# Fitting a nanobody to a helical face of a DUF3168 protein

A glutamate sat on a helix of the target, a DUF3168 domain-containing protein, with a tyrosine on one side, a lysine on the other and a leucine one turn away. A nanobody approaching it therefore met charged and nonpolar side chains at close quarters.

Target sequence: MKDLSELEFSDLVYEKLENLYKNKPILSNPNTESKFPILELHTPLKSVNLTENGFPIRSTFQISITCWNEKQRQAMKMIDKVDKKLQELNFTRTNTSPAVYDPILQKYGITITFEVCYNSITTSFNLR

Starting nanobody: QVQLVESGGGLVQAGGTLKLSCAASGSILKFVQMAWYRQAPGKQRELVASIFIEYFLEYADSVKGRFTISKDNAENTLYLRMNSLKPEDTAVYYCKARERSGNYLEDYWGQGTQVTVSS

Folding the sequences together gives this model.
Amino acid sequence: MKDLSELEFSDLVYEKLENLYKNKPILSNPNTESKFPILELHTPLKSVNLTENGFPIRSTFQISITCWNEKQRQAMKMIDKVDKKLQELNFTRTNTSPAVYDPILQKYGITITFEVCYNSITTSFNLR
Amino acid sequence: QVQLVESGGGLVQAGGTLKLSCAASGSILKFVQMAWYRQAPGKQRELVASIFIEYFLEYADSVKGRFTISKDNAENTLYLRMNSLKPEDTAVYYCKARERSGNYLEDYWGQGTQVTVSS
Repeated sequence: MKDLSELEFSDLVYEKLENLYKNKPILSNPNTESKFPILELHTPLKSVNLTENGFPIRSTFQISITCWNEKQRQAMKMIDKVDKKLQELNFTRTNTSPAVYDPILQKYGITITFEVCYNSITTSFNLR
Repeated sequence: QVQLVESGGGLVQAGGTLKLSCAASGSILKFVQMAWYRQAPGKQRELVASIFIEYFLEYADSVKGRFTISKDNAENTLYLRMNSLKPEDTAVYYCKARERSGNYLEDYWGQGTQVTVSS
């Protein structure tokens, strides 16, 4: 039995995504020294859906990821790779932002959001 | 700064068993993940087994049901028990530990131990 924190969840997602591209994911905004393509992992959200004796037994996690690339279509292609990897953990993509151009970086970013249910008793991620 | 030393490799016949150990120079409680990787000659290093925060185990498909990852926090040691060994398991096996340092994840690697499985 394990109640999973937001930080632990973030570290797990990092582990799952770190080998998709040559550049490892970043946990903060990219800067002019960053190398691209790159994934930016945002701080996850956790909602406790069910407790027993004050202990969380069912939770919903939500995490957003920004796919940064040179061109809009290349950033769009990054979505497919992230989708395939996170689907292995029963994640569902619930939102995709419009592409945003960052003029300082001269790069396009697309932010995608995933959701997953967590069972503290079985220590597993489940659909819905 | 953290040192990982693997041991327990060697020559074994197919169908045999080995237990690898990875001794850490300090407490392993600080690591968010520990893992075993292997590298066969001419191939890229690949994940064999991983334990994340005590609860999330992952195994390469090729070793599922045959290998078991575990750790002993009191002894600061990671283990890999390898059963039903095959010649395809021949490789240098590396221990990895991952620590969170602020906004970064830092990886530490051992120098490896050779496992050779003869037919």

That glutamate was target E15. In the starting design, binder Q33 in CDR1 and S50 in CDR2 hydrogen-bonded to it. CDR2 also laid several nonpolar side chains against the target, while arginines in CDR3 paired with target D11 and E18.

All structures and binding outcomes here were computational predictions, and none was measured. Residues are numbered sequentially along each chain, without an antibody numbering scheme. Each design was made from the running best and compared with it.

## CDR2 aromatics and CDR3 charges

The first design combined F56P and D107L. Binder F56 had rested against target L4 and Y118, while binder D107 lay near the like charge of target E18. Computed binding went down sharply, and the nanobody could not be placed reliably. Proline removes the aromatic ring and restricts the backbone, which may have outweighed any relief from charge repulsion, but the two effects could not be separated.

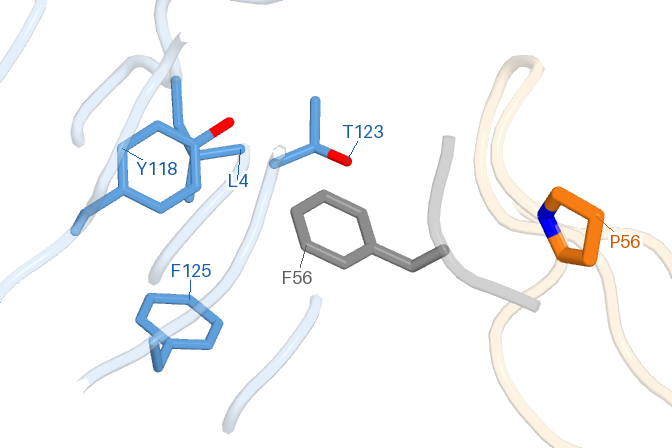
F56P laid onto the earlier pose, with the old side chain in gray, the new one in orange, and target L4, Y118, T123 and F125 in blue. Throughout, dashed lines are the polar contacts of just the one model drawn; the text goes by what most predictions agree on, which may be fewer bonds.

Next came F52H and R98N. Binder F52 had covered target D11 and L12, and binder R98 had formed a salt bridge with target E18. This design came out behind in the prediction. Both new residues met target E15, H52 by packing and N98 by a hydrogen bond, while binder S50 lost its bond there. These contacts probably did not make up for a nonpolar ring and a charge pair.

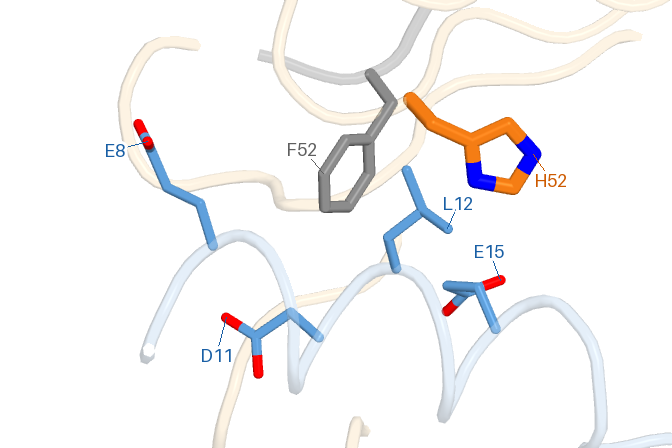
F52H beside target E8, D11, L12 and E15.

F52Y and F56Q made two binder positions more polar, one facing target D11 and L12 and the other target L4 and Y118. The pair fell far behind in the prediction. No dependable pose emerged, so the cost of burying polar groups near target leucines remained only a possible explanation.

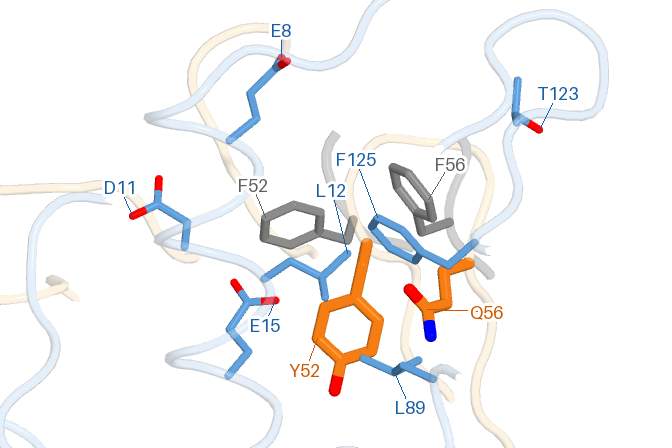
F52Y and F56Q with target E8, D11, L12, E15, L89, T123 and F125.

F52Y was also paired with R100W. Both original binder residues had touched target D11, with R100 forming a salt bridge to it and leaning on target L7. Computed binding dropped steeply, leaving no trustworthy contacts to inspect. Tryptophan cannot replace arginine's positive charge, although the tyrosine could also have been responsible.

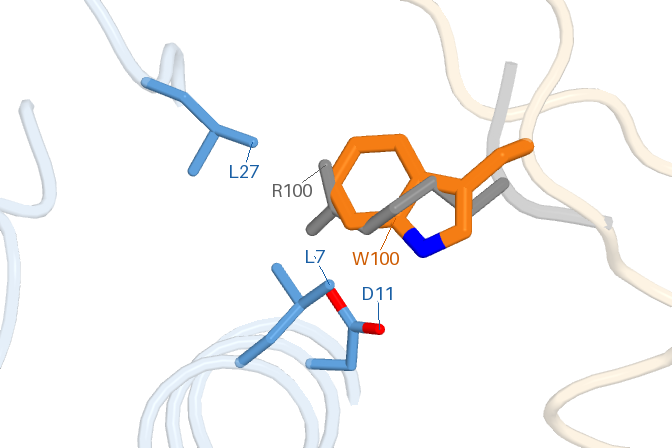
R100W laid onto the earlier pose, near target L7, D11 and L27.

## The CDR2 tip and neighboring CDR1

Y55V alone shortened a binder side chain that had touched K2 and T123 in the target's loops. Computed binding went up, and this design became the running best. V55 kept both contacts, suggesting that the large ring was unnecessary there. Elsewhere, binder F52 gained contact with target E15 as binder S50 lost its hydrogen bond to it. These small shifts did not clearly explain the gain.

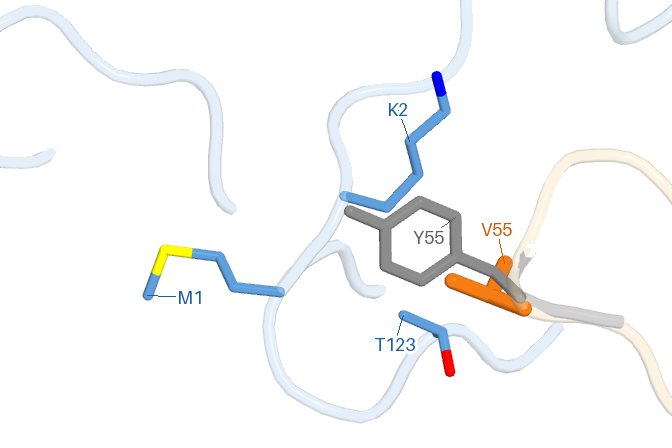
Y55V beside target M1, K2 and T123.

With V55 in place, the next design added Q33S and F56I. Binder Q33 now only grazed target E15, whereas binder F56 lay against target L4, L12, Y118 and F125. The design came out far ahead in the prediction, and both substitutions were carried forward.

The nanobody settled into a different pose. Binder S33 hydrogen-bonded to target E15, and I56 merely brushed target L89. Binder F52 reached target E8, binder E54 met target T123, and binder V55 moved over to target F125. The smaller side chains may have let CDR2 seat more favorably, though neither could be credited alone.

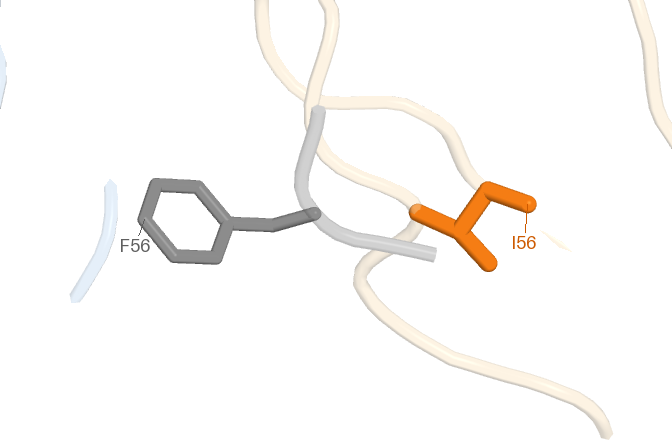
F56I, with the old binder laid onto the new pose.

## CDR2 along the helix

F52V and I56L changed the binder ring lying across target E8, D11 and L12 and the residue at the edge of target L89. Computed binding went down a long way. V52 touched target L12 and E15, and L56 touched target L12 and L89, but binder L57 lost its packing against target L12 and E15. The new contacts seemed to come at a neighbor's expense.

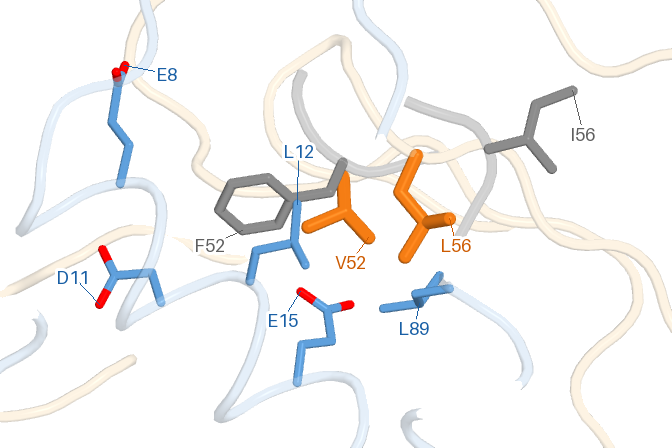
F52V and I56L among target E8, D11, L12, E15 and L89.

V55H came together with L57I. Binder V55 had touched target F125. Binder L57 had nestled among target L12, E15, K16 and L89, with a backbone hydrogen bond to K16. The prediction put this design far behind. H55 lay against target K2 and T123, while I57 made no lasting contact. Isoleucine branches closer to the backbone than leucine and may have fitted poorly, though the histidine could have contributed.

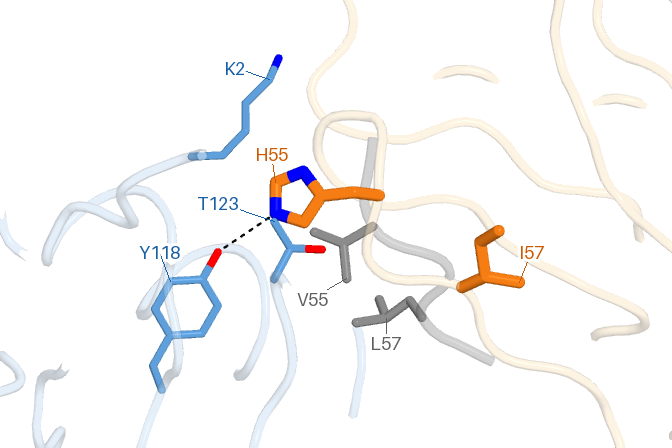
L57I and V55H with target K2, Y118 and T123, the old binder laid onto the new pose.

I53Y and V55Y placed tyrosines where binder I53 had met target K2 and E8 and binder V55 had met target F125. Computed binding fell markedly. Y53 kept only target K2, Y55 moved to target L89, and binder E54 lost target T123. Two bulky side chains may have unsettled the loop tip, consistent with the earlier preference for valine at binder position 55.

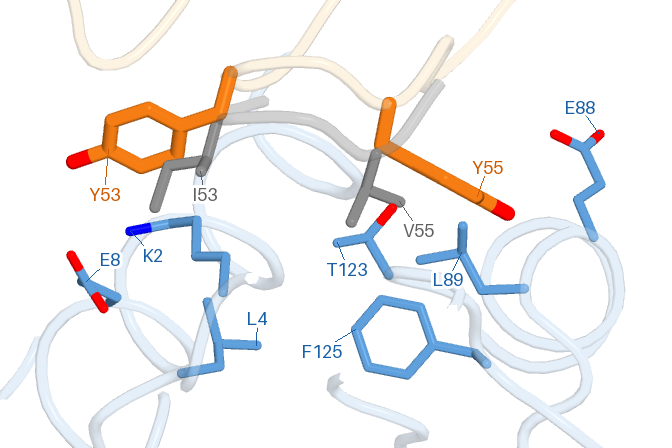
I53Y and V55Y near target K2, E8, L89, T123 and F125.

## Around target L12, E15 and E18

L57S and R98K altered the binder leucine lodged among target L12, E15, K16 and L89 and the arginine that now bridged to both target E15 and E18. This design came out far behind in the prediction. In a shifted pose, S57 had no consistent partner, and K98 kept the salt bridge to target E18 but only packed against E15. Serine probably offered too little nonpolar surface, and lysine may have spanned the two acids less well than arginine's broad charged group.

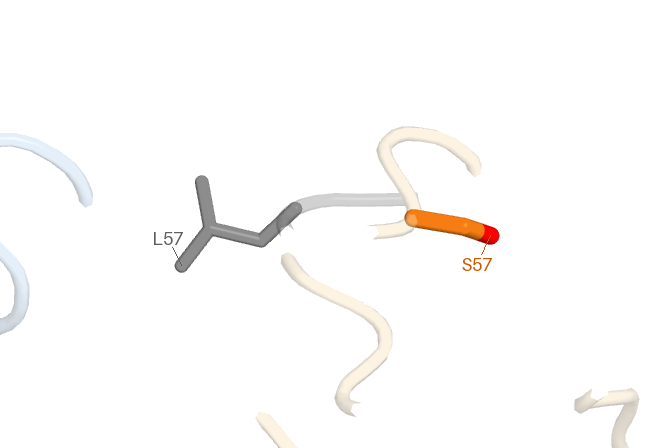
L57S, with the old binder laid onto the new pose.

F52W, on its own, enlarged the binder ring over target E8, D11 and L12. Computed binding went down sharply. W52 touched target D11, L12 and E15, and both it and binder I53 lost target E8. Being aromatic was apparently not enough, since the larger ring sat differently along the helix and seemed to disturb its neighbor.

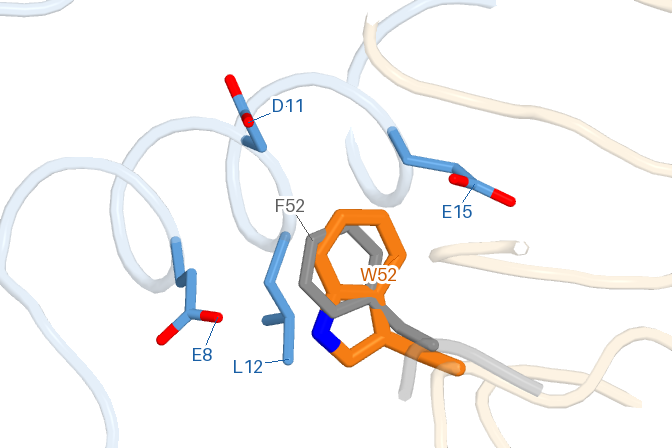
F52W against target E8, D11, L12 and E15.

L57T and R98L again changed the binder leucine beside target L12 and K16 and the arginine paired with target E15 and E18. The result trailed the running best by a wide margin in the prediction. The pose moved, T57 held no steady contact, and L98 touched target E15 with no charge to offer. Binder E58 also lost its salt bridge to target K85. Lost packing and lost charge pairing both plausibly mattered.

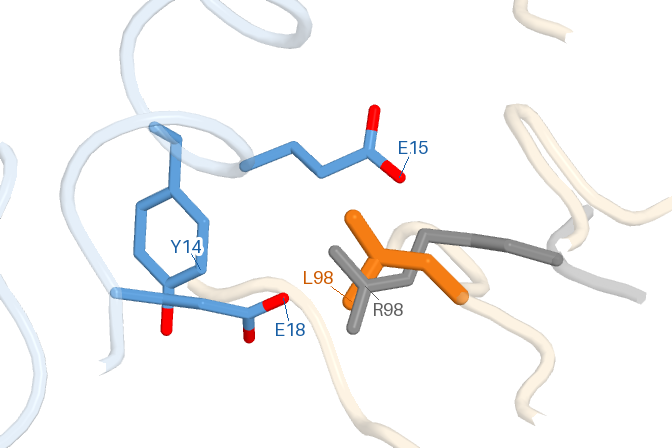
R98L facing target Y14, E15 and E18.

L57M and E58Q changed adjacent binder residues. L57 had filled the space by target L12 and L89, while E58 had formed salt bridges with target K16 and K85, close to the like charge of target E88. Computed binding went down. M57 found no stable contact, and Q58 packed against and hydrogen-bonded to target K16. Removing the charge may have sacrificed more attraction than repulsion, and flexible methionine apparently did not reproduce leucine's fit.

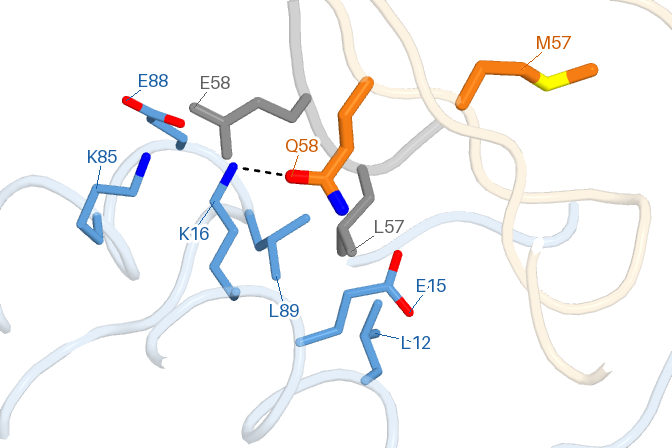
E58Q and L57M with target L12, E15, K16, K85, E88 and L89.

L57I was then combined with R98M, replacing the same packed binder leucine and the arginine that bridged to target E15 and E18. This design came out behind in the prediction. The nanobody shifted, I57 again failed to settle on the target, and M98 kept only packing against target E15. The pattern suggested a need for leucine's shape, arginine's charge, or both.

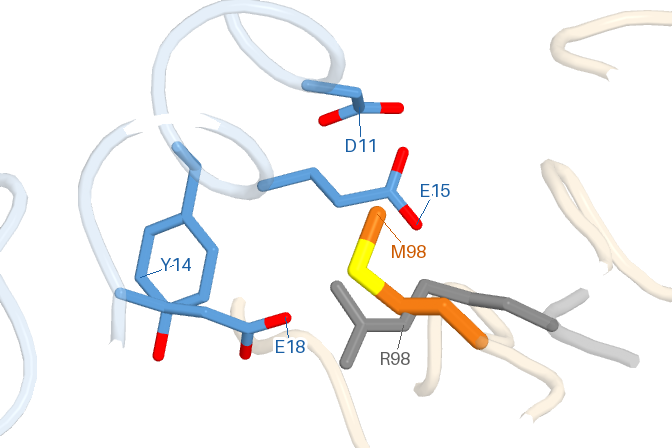
R98M near target D11, Y14, E15 and E18.

S33E and R98H replaced two binder partners of target E15, the hydrogen-bonding serine and the arginine that also reached target E18. Computed binding dropped heavily, and no reliable arrangement of the complex was found. Adding an acid while removing a dependable positive charge probably set up repulsion at this acidic patch.

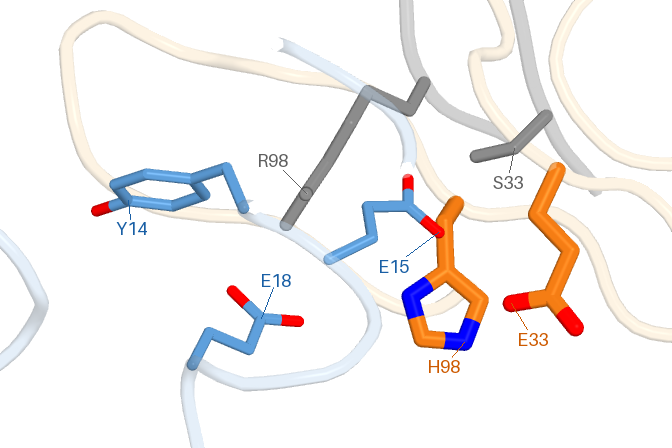
R98H and S33E with target Y14, E15 and E18.

## Around target E8 and D11

F52V was tried alone, trimming the binder side chain that spanned target E8, D11 and L12. Computed binding went down. In the altered pose, V52 retained only target L12, and binder L57 lost target L12 and E15. The ring thus seemed to help position the rest of CDR2. The loss was smaller than when I56L accompanied it, suggesting that I56L had added a cost in that pairing.

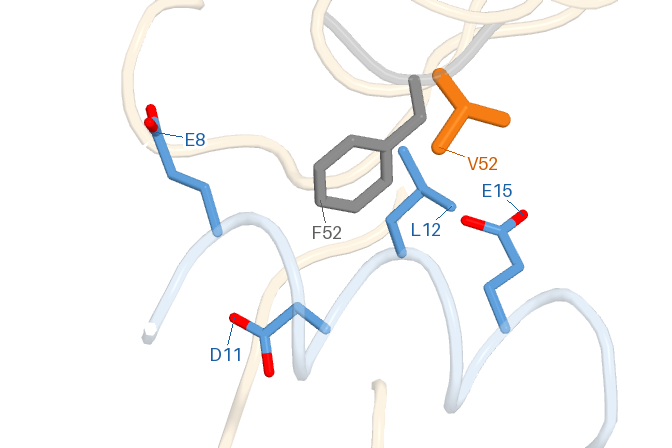
F52V beside target E8, D11, L12 and E15.

V32I and I53F enlarged two nonpolar binder residues. V32 in CDR1 had made no regular contact, and I53 had touched target K2 and E8. The design came out ahead in the prediction and became the running best. I32 reached target D11, F53 kept target K2 and E8, and binder V55 added target T123. The extra bulk probably extended the packing without displacing existing contacts, although the share due to each substitution was unknown.

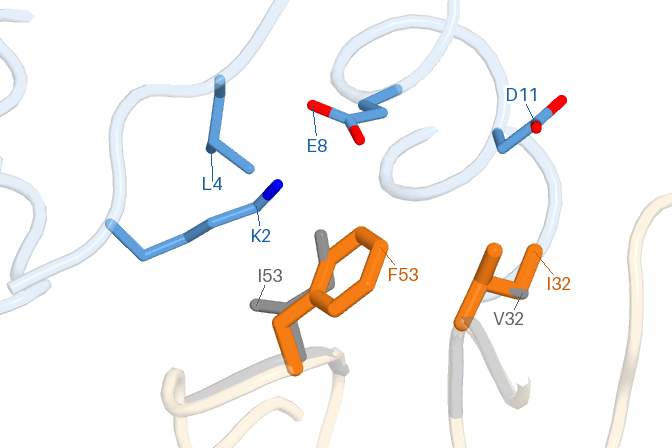
I53F and V32I with target K2, L4, E8 and D11.

On this background, F52V again replaced the binder ring over target E8, D11 and L12. It came out far behind in the prediction. V52 touched only target L12. Binder F53 and V55 also moved onto that leucine, while binder L57 lost target L12 and E15. A phenylalanine next door apparently could not stand in for the one at position 52.

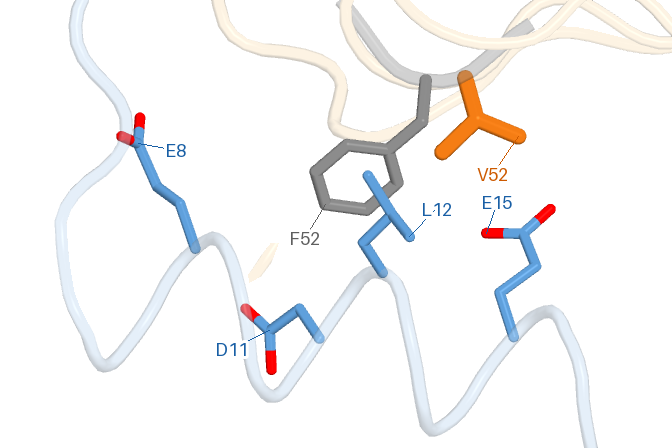
F52V with target E8, D11, L12 and E15.

## The whole interface

The best design overall carried V32I, Q33S, I53F, Y55V and F56I. It came out far ahead of the starting nanobody in the prediction, with a confidently modelled interface.

Final nanobody: QVQLVESGGGLVQAGGTLKLSCAASGSILKFISMAWYRQAPGKQRELVASIFFEVILEYADSVKGRFTISKDNAENTLYLRMNSLKPEDTAVYYCKARERSGNYLEDYWGQGTQVTVSS

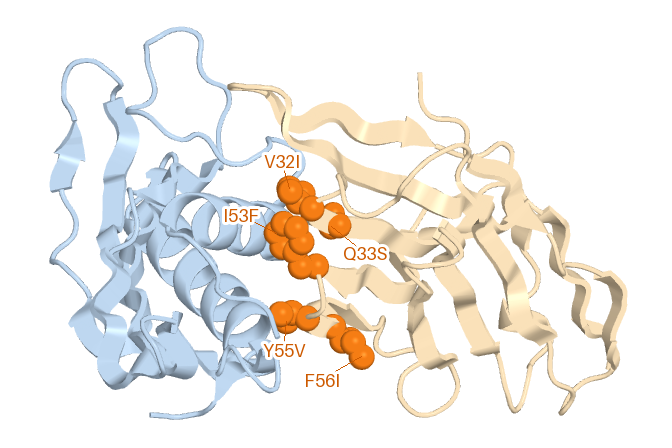
The final complex, with the target in pale blue, the binder in pale orange and the side chains that differ from the start as orange spheres.

The predictions favored a closely fitted nonpolar center, with binder F52 across target E8, D11 and L12 and binder L57 among target L12, E15, K16 and L89. The evidence was clearest at binder position 52, where valine and tryptophan each lowered computed binding on their own. Every replacement of L57 lost steady contact there, though each came with another substitution.

Around that center, the favored designs matched the target's polar groups. Binder S33 offered a small hydrogen-bond donor to target E15, and binder R98 paired with target E15 and E18. Binder R100 met target D11, and binder E58 met target K16 and K85. At the edges, the predictions favored a compact valine at binder position 55, I32 together with F53, and I56 together with S33.

The changes to avoid, on these predictions, were resizing binder F52 and, less certainly, making it polar, reshaping L57, putting a ring back at position 55, placing proline or glutamine at 56, removing the paired charges, or bringing an acid up against target E15.